Variants of a nanobody against a Tsi6 domain-containing protein

The starting design was a 121-residue nanobody, modelled against a largely helical face of a Tsi6 domain-containing protein from Gammaproteobacteria. All structures and outcomes here are computed predictions, untested by experiment.

Target: MDAKIAVELVCASLLGEHSIPVKIRTRDRVTEEEVNELFLAIDFLIRHYREQDAVPKNLALAFVDIYAGFSVAEGFYSEDEIKRYEAIGITLQEKAYDLFEGV

Starting binder: QVQLVESGGGVVQPGRSLRLSCAASGFTGFPVKMGWYRQAPGKQRELVARILHFNDDTNYADSVKGRFTISRDNSKNTMYLQMNSLKPEDTAVYYCAARSFDEGFNMLDYWGQGTQVTVSS

Structure prediction before any mutation:
Amino acid sequence: MDAKIAVELVCASLLGEHSIPVKIRTRDRVTEEEVNELFLAIDFLIRHYREQDAVPKNLALAFVDIYAGFSVAEGFYSEDEIKRYEAIGITLQEKAYDLFEGV
Amino acid sequence: QVQLVESGGGVVQPGRSLRLSCAASGFTGFPVKMGWYRQAPGKQRELVARILHFNDDTNYADSVKGRFTISRDNSKNTMYLQMNSLKPEDTAVYYCAARSFDEGFNMLDYWGQGTQVTVSS
Repeated sequence: MDAKIAVELVCASLLGEHSIPVKIRTRDRVTEEEVNELFLAIDFLIRHYREQDAVPKNLALAFVDIYAGFSVAEGFYSEDEIKRYEAIGITLQEKAYDLFEGV
Repeated sequence: QVQLVESGGGVVQPGRSLRLSCAASGFTGFPVKMGWYRQAPGKQRELVARILHFNDDTNYADSVKGRFTISRDNSKNTMYLQMNSLKPEDTAVYYCAARSFDEGFNMLDYWGQGTQVTVSS
């Protein structure tokens, strides 16, 4: 029930035209609120799928390109912004491990 | 069609309370989040409070923390904002808002028409 809605938020945040990786590439603002909401949705899904052997394919797809999506070249952003985006990417990879870990 | 209808606004003295309601209709499911925004004359619209559907997580603007409470009644598809200890700086038009996503993960934002809250001494 609520898992479908959380999956929609994760997919919208990581895939598609208004996703965080697209905003990073286009220099659009990435707010702390949207990052926090993304993390909350993933944490909800980690609990939801903890005892299950499968996840929706679209959820799995959302995590395929995290490294590339959150790594930015020097000179494109300030040093602080680069560190921020890389830290978000690292956090997402850690959460992906927790989400896809076997029973 | 999706509609958000606010009610409960009015004129009150400082220190008093108001409760805003937002009746939501026309969604084919539940929105991902709902919230209250406000706009005072000559100012930008600002977030007051929001609630996430999947876990009822809430977030508040610093200026209203401890005074305002957002809540939801899923059986009535209605969201509330309890506003206690009102101050003149809370005077604004208050808007109900909701966000959902379509099948392509495009954001769909919905807004009510707004309800006036005036706090005057």

Numbering is sequential along each chain, following no antibody scheme. The binder's Phe30, Val32 and His53 gathered around target Ile5, while Phe54 of its CDR2 loop lay among target Asp2, Ala6, Leu40, Ala41 and Phe44. Binder Lys33 and Arg50 formed salt bridges with target Glu33 and Glu37, and CDR3 rested Phe101 and Phe105 on target Ala12. Each step mutated the baseline, meaning the best design so far.

Step 1. Versus the baseline, the binder with methionine in place of Phe30 was predicted to bind about equally well. Both side chains leaned from CDR1 onto target Ile5, so the aromatic ring seemed dispensable. The mutation was not kept.

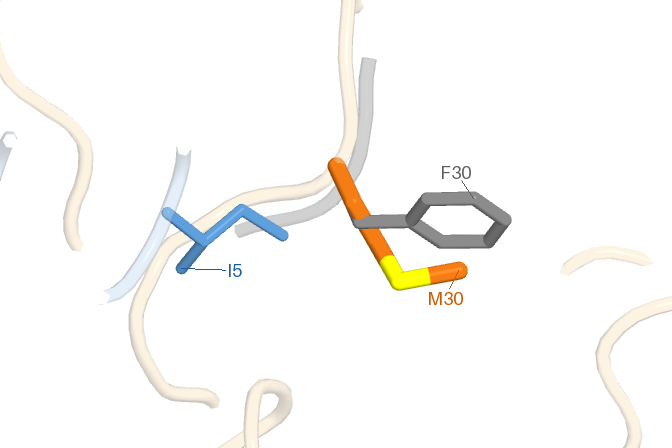
Methionine (orange) in place of binder Phe30 (gray), with target Ile5 (blue). The close-ups each come from a single predicted structure, whose polar contacts are dashed; the text counts only contacts that most of the models share.

Step 2. Tyrosine in place of Phe105 merited a look, because it improved predicted binding. This CDR3 ring stayed against target Cys11 and Ala12, reached Leu15 and gained a hydrogen bond to Asn58. The hydroxyl probably found a polar partner without sacrificing packing. This became the baseline.

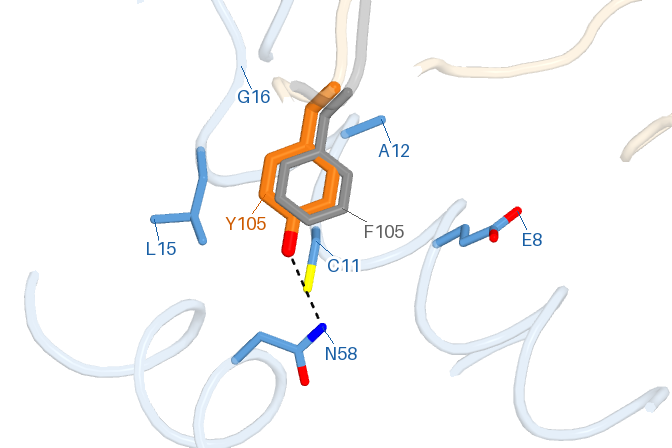
Tyrosine in place of Phe105, with target Cys11, Ala12, Leu15 and Asn58.

Step 3. For leucine in place of Asn55, the prediction was binding much weaker than the baseline's. The CDR2 asparagine had only grazed target Leu40, yet the variant could not be placed reliably. So light a contact hardly explained the loss; perhaps asparagine supported the loop's shape.

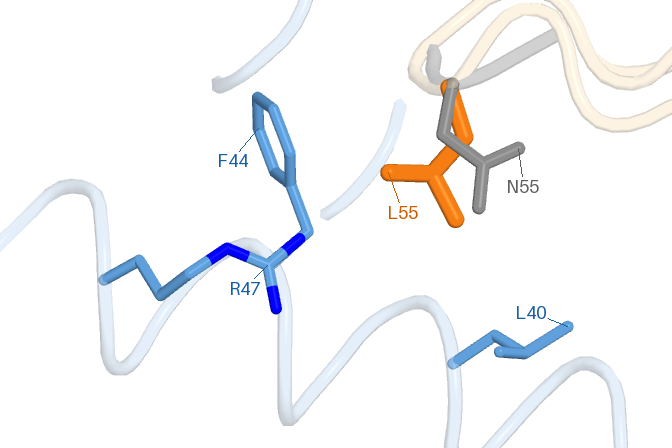
Leucine in place of Asn55, with target Leu40, Phe44 and Arg47.

Step 4. With glutamate in place of Leu52, the modelled interaction suffered badly. This CDR2 leucine had lain against target Glu37, and no dependable binding mode emerged without it. Neighbouring carboxylates may have repelled each other, though losing leucine's fit could have been enough.

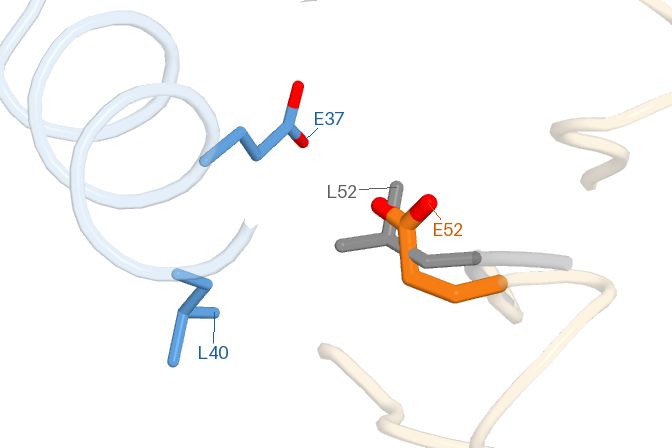
Glutamate in place of Leu52, laid onto the earlier design's pose, with target Glu37 and Leu40.

Step 5. The binder bearing proline in place of Asn55 and phenylalanine in place of Met107 was expected to stick less well than the baseline. Proline made no persistent contact, while residue 107 in CDR3 went from brushing target His18 to resting on Ala12. Binder Phe101 gained target Glu8 and Leu9, and binder Asn106 hydrogen-bonded to the backbone of target Glu17, but Phe54 lost target Leu40. The CDR3 gains may not have offset a disturbed CDR2. Neither mutation was kept.

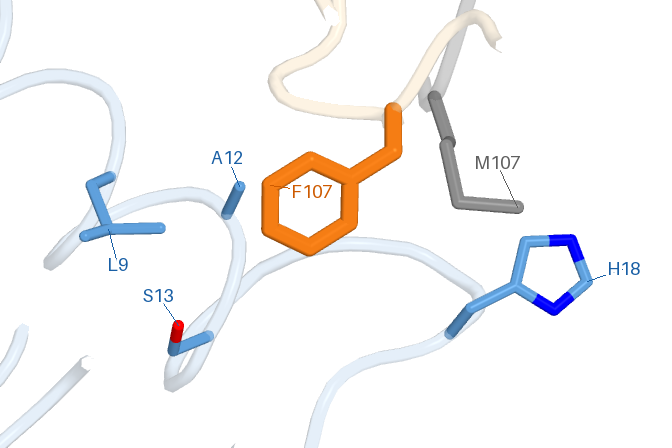
Phenylalanine in place of Met107, with target Leu9, Ala12, Ser13 and His18.

Step 6. The calculation placed tyrosine in place of Leu52 far below the baseline. Leucine's contact with target Glu37 gave way to an uncertain arrangement. Since tyrosine is uncharged, repulsion could not explain both losses here, and a requirement for shape looked likelier.

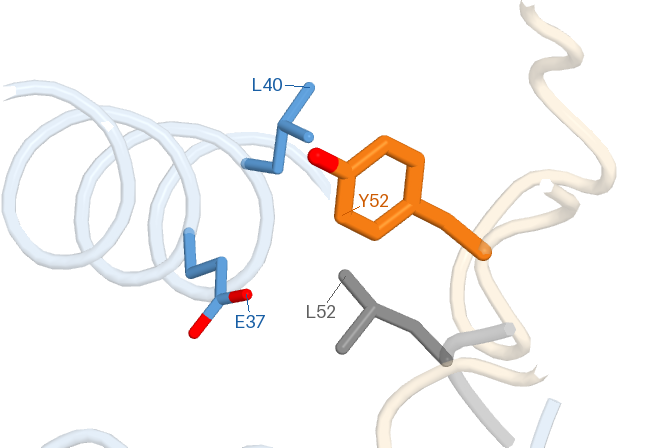
Tyrosine in place of Leu52, with target Glu37 and Leu40.

Step 7. Against the baseline, tyrosine in place of Phe54 together with glutamate in place of Asp57 was predicted to bind far worse. Both original CDR2 residues had touched target Leu40, and the variant had no trustworthy placement. A hydroxyl might be costly in the ring's mostly nonpolar surroundings, but this step could not separate the mutations.

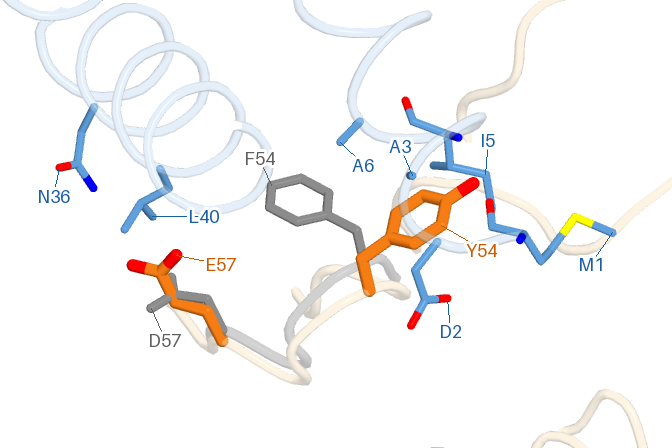
Tyrosine in place of Phe54 and glutamate in place of Asp57, laid onto the earlier pose, with target Asp2, Ile5, Ala6 and Leu40.

Step 8. Arginine in place of Lys33 deserved attention, because it sharply impaired predicted binding. The CDR1 lysine had formed a salt bridge with target Glu37, whereas the variant's orientation was unresolved. Charge was preserved, so the bulkier guanidinium group probably fitted poorly.

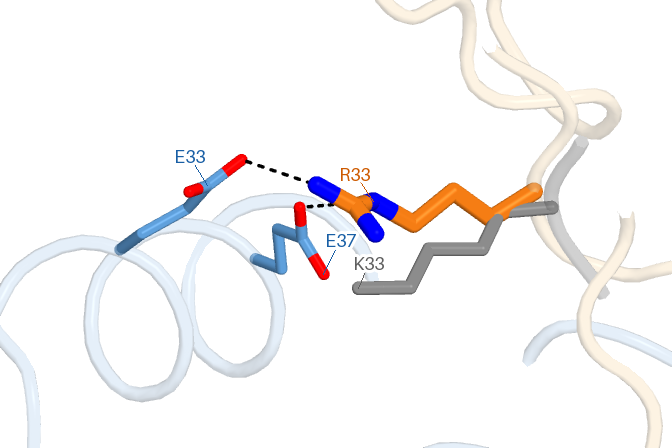
Arginine in place of Lys33, with target Glu33 and Glu37.

Step 9. For glutamate in place of Asp57 alone, the computed verdict was weaker binding than the baseline's. Either acid lay against target Leu40, but binder Tyr105 lost target Leu15, hinting that the longer side chain shifted the binder. The loss was milder than in step 7, suggesting that Tyr54 had added harm there.

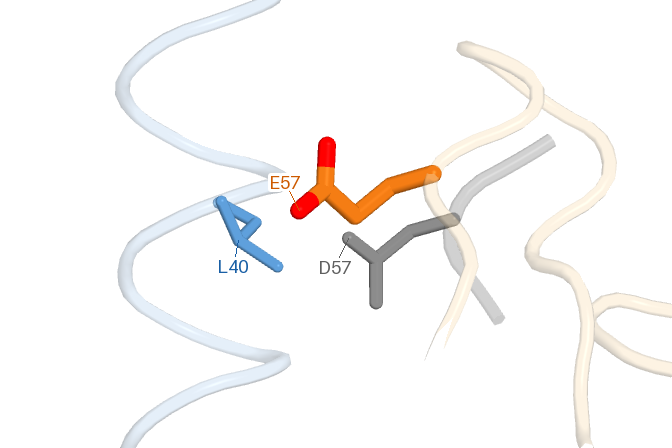
Glutamate in place of Asp57, with target Leu40.

Step 10. With isoleucine in place of Leu52, the predicted interaction suffered severely. Even this isomer of the leucine that had met target Glu37 yielded no convincing complex. Hydrophobicity was apparently insufficient, and branching closer to the backbone may have spoiled the fit.

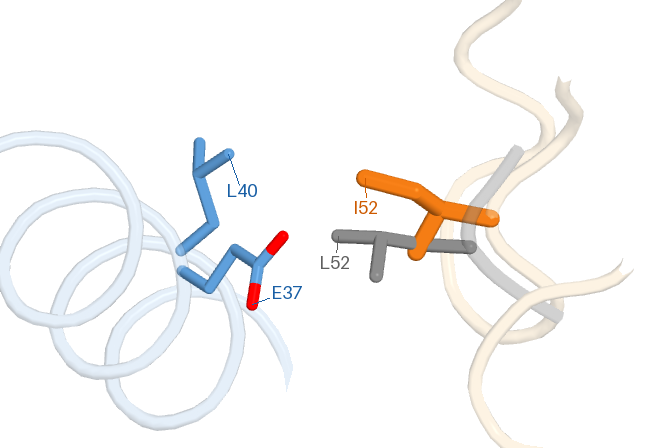
Isoleucine in place of Leu52, with target Glu37 and Leu40.

Step 11. The binder carrying valine in place of Asn55 was expected to hold the target far less well than the baseline. As with leucine, a glancing contact with target Leu40 gave way to doubtful positioning. Asparagine tolerates backbone conformations that leucine, proline and valine disfavor, which might account for all three results.

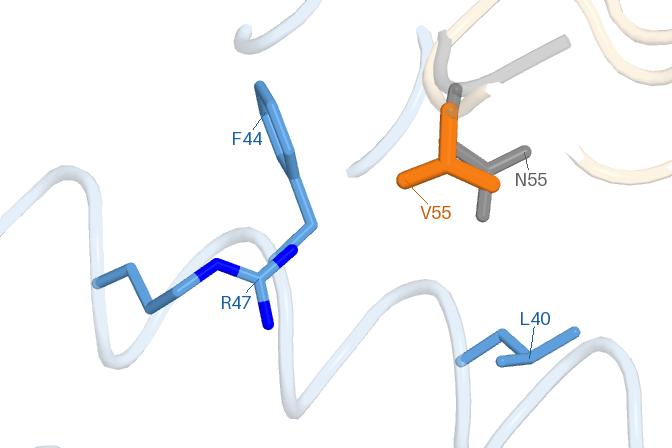
Valine in place of Asn55, with target Leu40, Phe44 and Arg47.

Step 12. Histidine in place of Asn59, combined with proline in place of Asn106, ranked far below the baseline in the predictions. These asparagines, in CDR2 and CDR3, had merely skimmed target Glu33 and Glu17 respectively, and the variant found no clear seat. The contacts did not explain the loss.

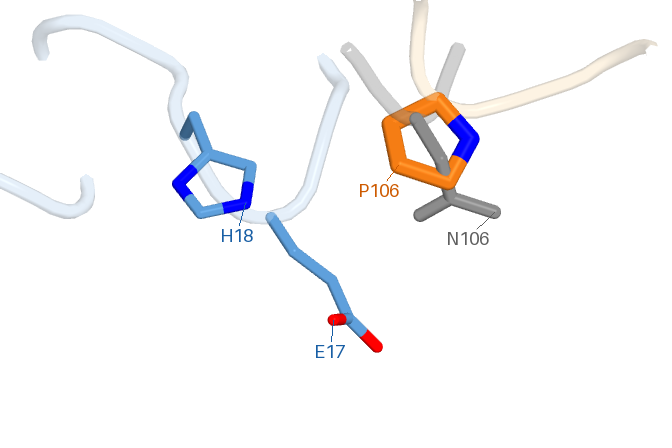
Proline in place of Asn106, laid onto the earlier pose, with target Glu17 and His18.

Step 13. Versus the baseline, still that of step 2, threonine in place of Phe30 with leucine in place of His53 was predicted to bind far better. Phe30 had lain on target Met1 in that baseline, whereas threonine met Ile5. Leucine gave up histidine's hydrogen bond to target Asp2 and only brushed Asp2 and Ile5. Meanwhile binder Phe54 gained target Ile5, and binder Asn55 gained target Phe44. The smaller side chains perhaps let CDR2 settle closer, though neither could be credited alone. Both were carried forward.

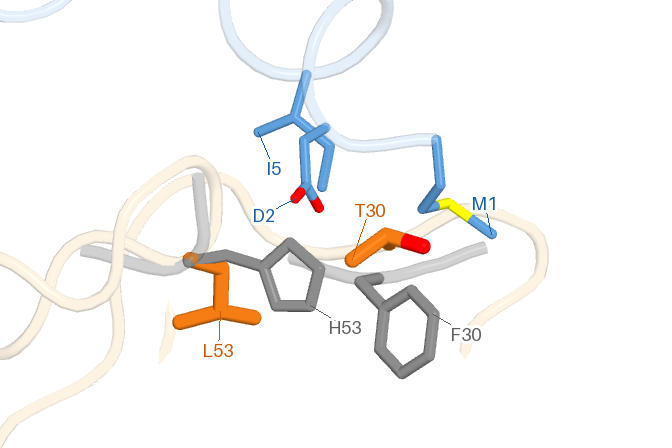
Threonine in place of Phe30 and leucine in place of His53, with target Met1, Asp2 and Ile5.

Step 14. Phenylalanine in place of Thr30 with methionine in place of Asp57 was worth examining, because the pair greatly impaired modelled binding. The ring touched target Met1 as well as Ile5, and methionine retained target Leu40. However, binder Arg50 switched its salt bridge from target Glu37 to Glu33, and binder Asn55 lost target Phe44. Either mutation might have displaced CDR2, and both were dropped.

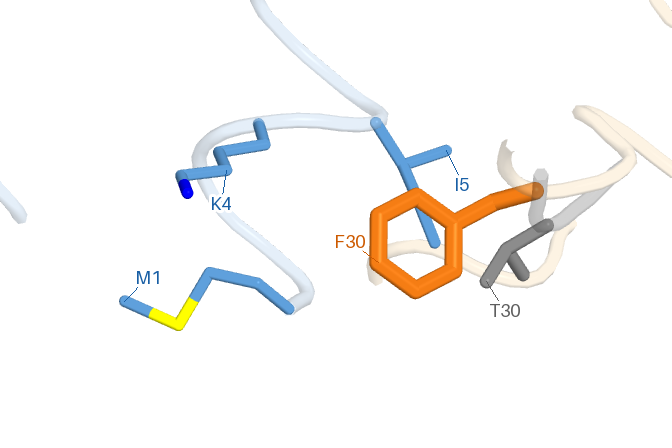
Phenylalanine in place of Thr30, with target Met1, Lys4 and Ile5.

Step 15. For valine in place of Phe101, the prediction was improved binding relative to the baseline. The smaller CDR3 residue still met target Glu8 and Ala12, while binder Thr30, Leu53 and Phe54 gained packing against target Glu8, Ile5 and Leu9 respectively. Removing bulk plausibly allowed a closer approach to the helix. Valine joined the baseline.

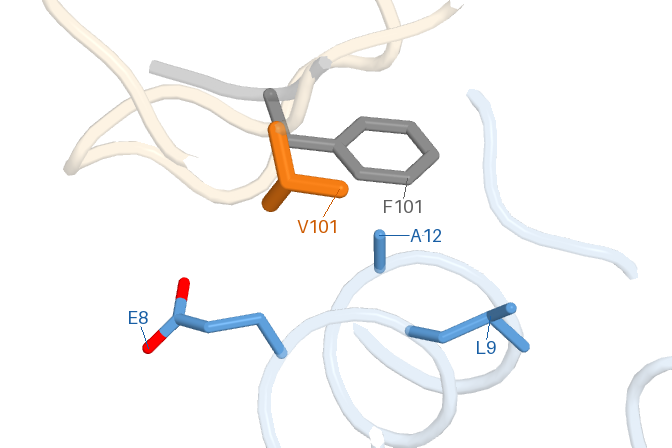
Valine in place of Phe101, with target Glu8, Leu9 and Ala12.

Step 16. With asparagine in place of Leu52 and tyrosine in place of Phe54, the computed interaction suffered heavily. Residue 52 lost its hold on target Glu37. Tyrosine made a backbone-to-backbone hydrogen bond with target Asp2 but relinquished Leu9 and Leu40, while binder Asn55 picked up target Met1. Lost packing probably outweighed these gains, although each mutation's share was unknown. Neither was retained.

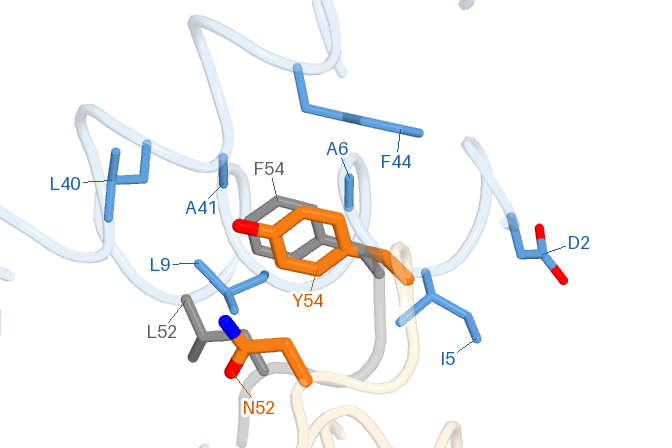
Asparagine in place of Leu52 and tyrosine in place of Phe54, with target Asp2, Ile5, Leu9, Leu40 and Phe44.

The best design overall came from step 15 and carried Thr30, Leu53, Val101 and Tyr105. It was predicted to bind far better than the start, with a confidently modelled interface.

Final binder: QVQLVESGGGVVQPGRSLRLSCAASGFTGTPVKMGWYRQAPGKQRELVARILLFNDDTNYADSVKGRFTISRDNSKNTMYLQMNSLKPEDTAVYYCAARSVDEGYNMLDYWGQGTQVTVSS

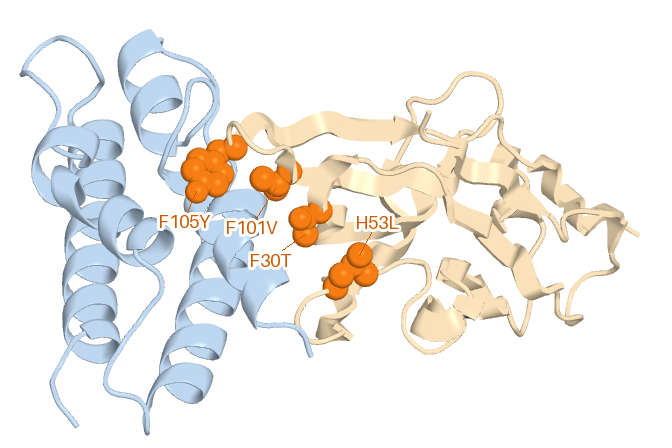
The final complex, with the target pale blue, the binder pale orange and side chains differing from the start as orange spheres.

The predictions favored a binder centred on Phe54, set among target Ile5, Ala6, Leu9, Leu40, Ala41 and Phe44. Beside that hydrophobic patch, target Glu37 took salt bridges from binder Lys33 and Arg50 and packing from Leu52. Modest side chains suited the helix running from target Lys4 to Ala12: binder Thr30, which finally hydrogen-bonded to Lys4, along with Val32, Leu53 and Val101. At binder position 105, tyrosine was preferred, combining ring packing with a hydrogen bond to target Asn58.

The models argued against replacing binder Leu52 or the lightly contacting Asn55, lengthening Asp57, or putting arginine at 33. Tyrosine at 54, histidine at 59 and proline at 106 also fared poorly, though only paired mutations tested them. Around target Glu37 especially, the predictions favored keeping side-chain shape as well as charge or hydrophobicity.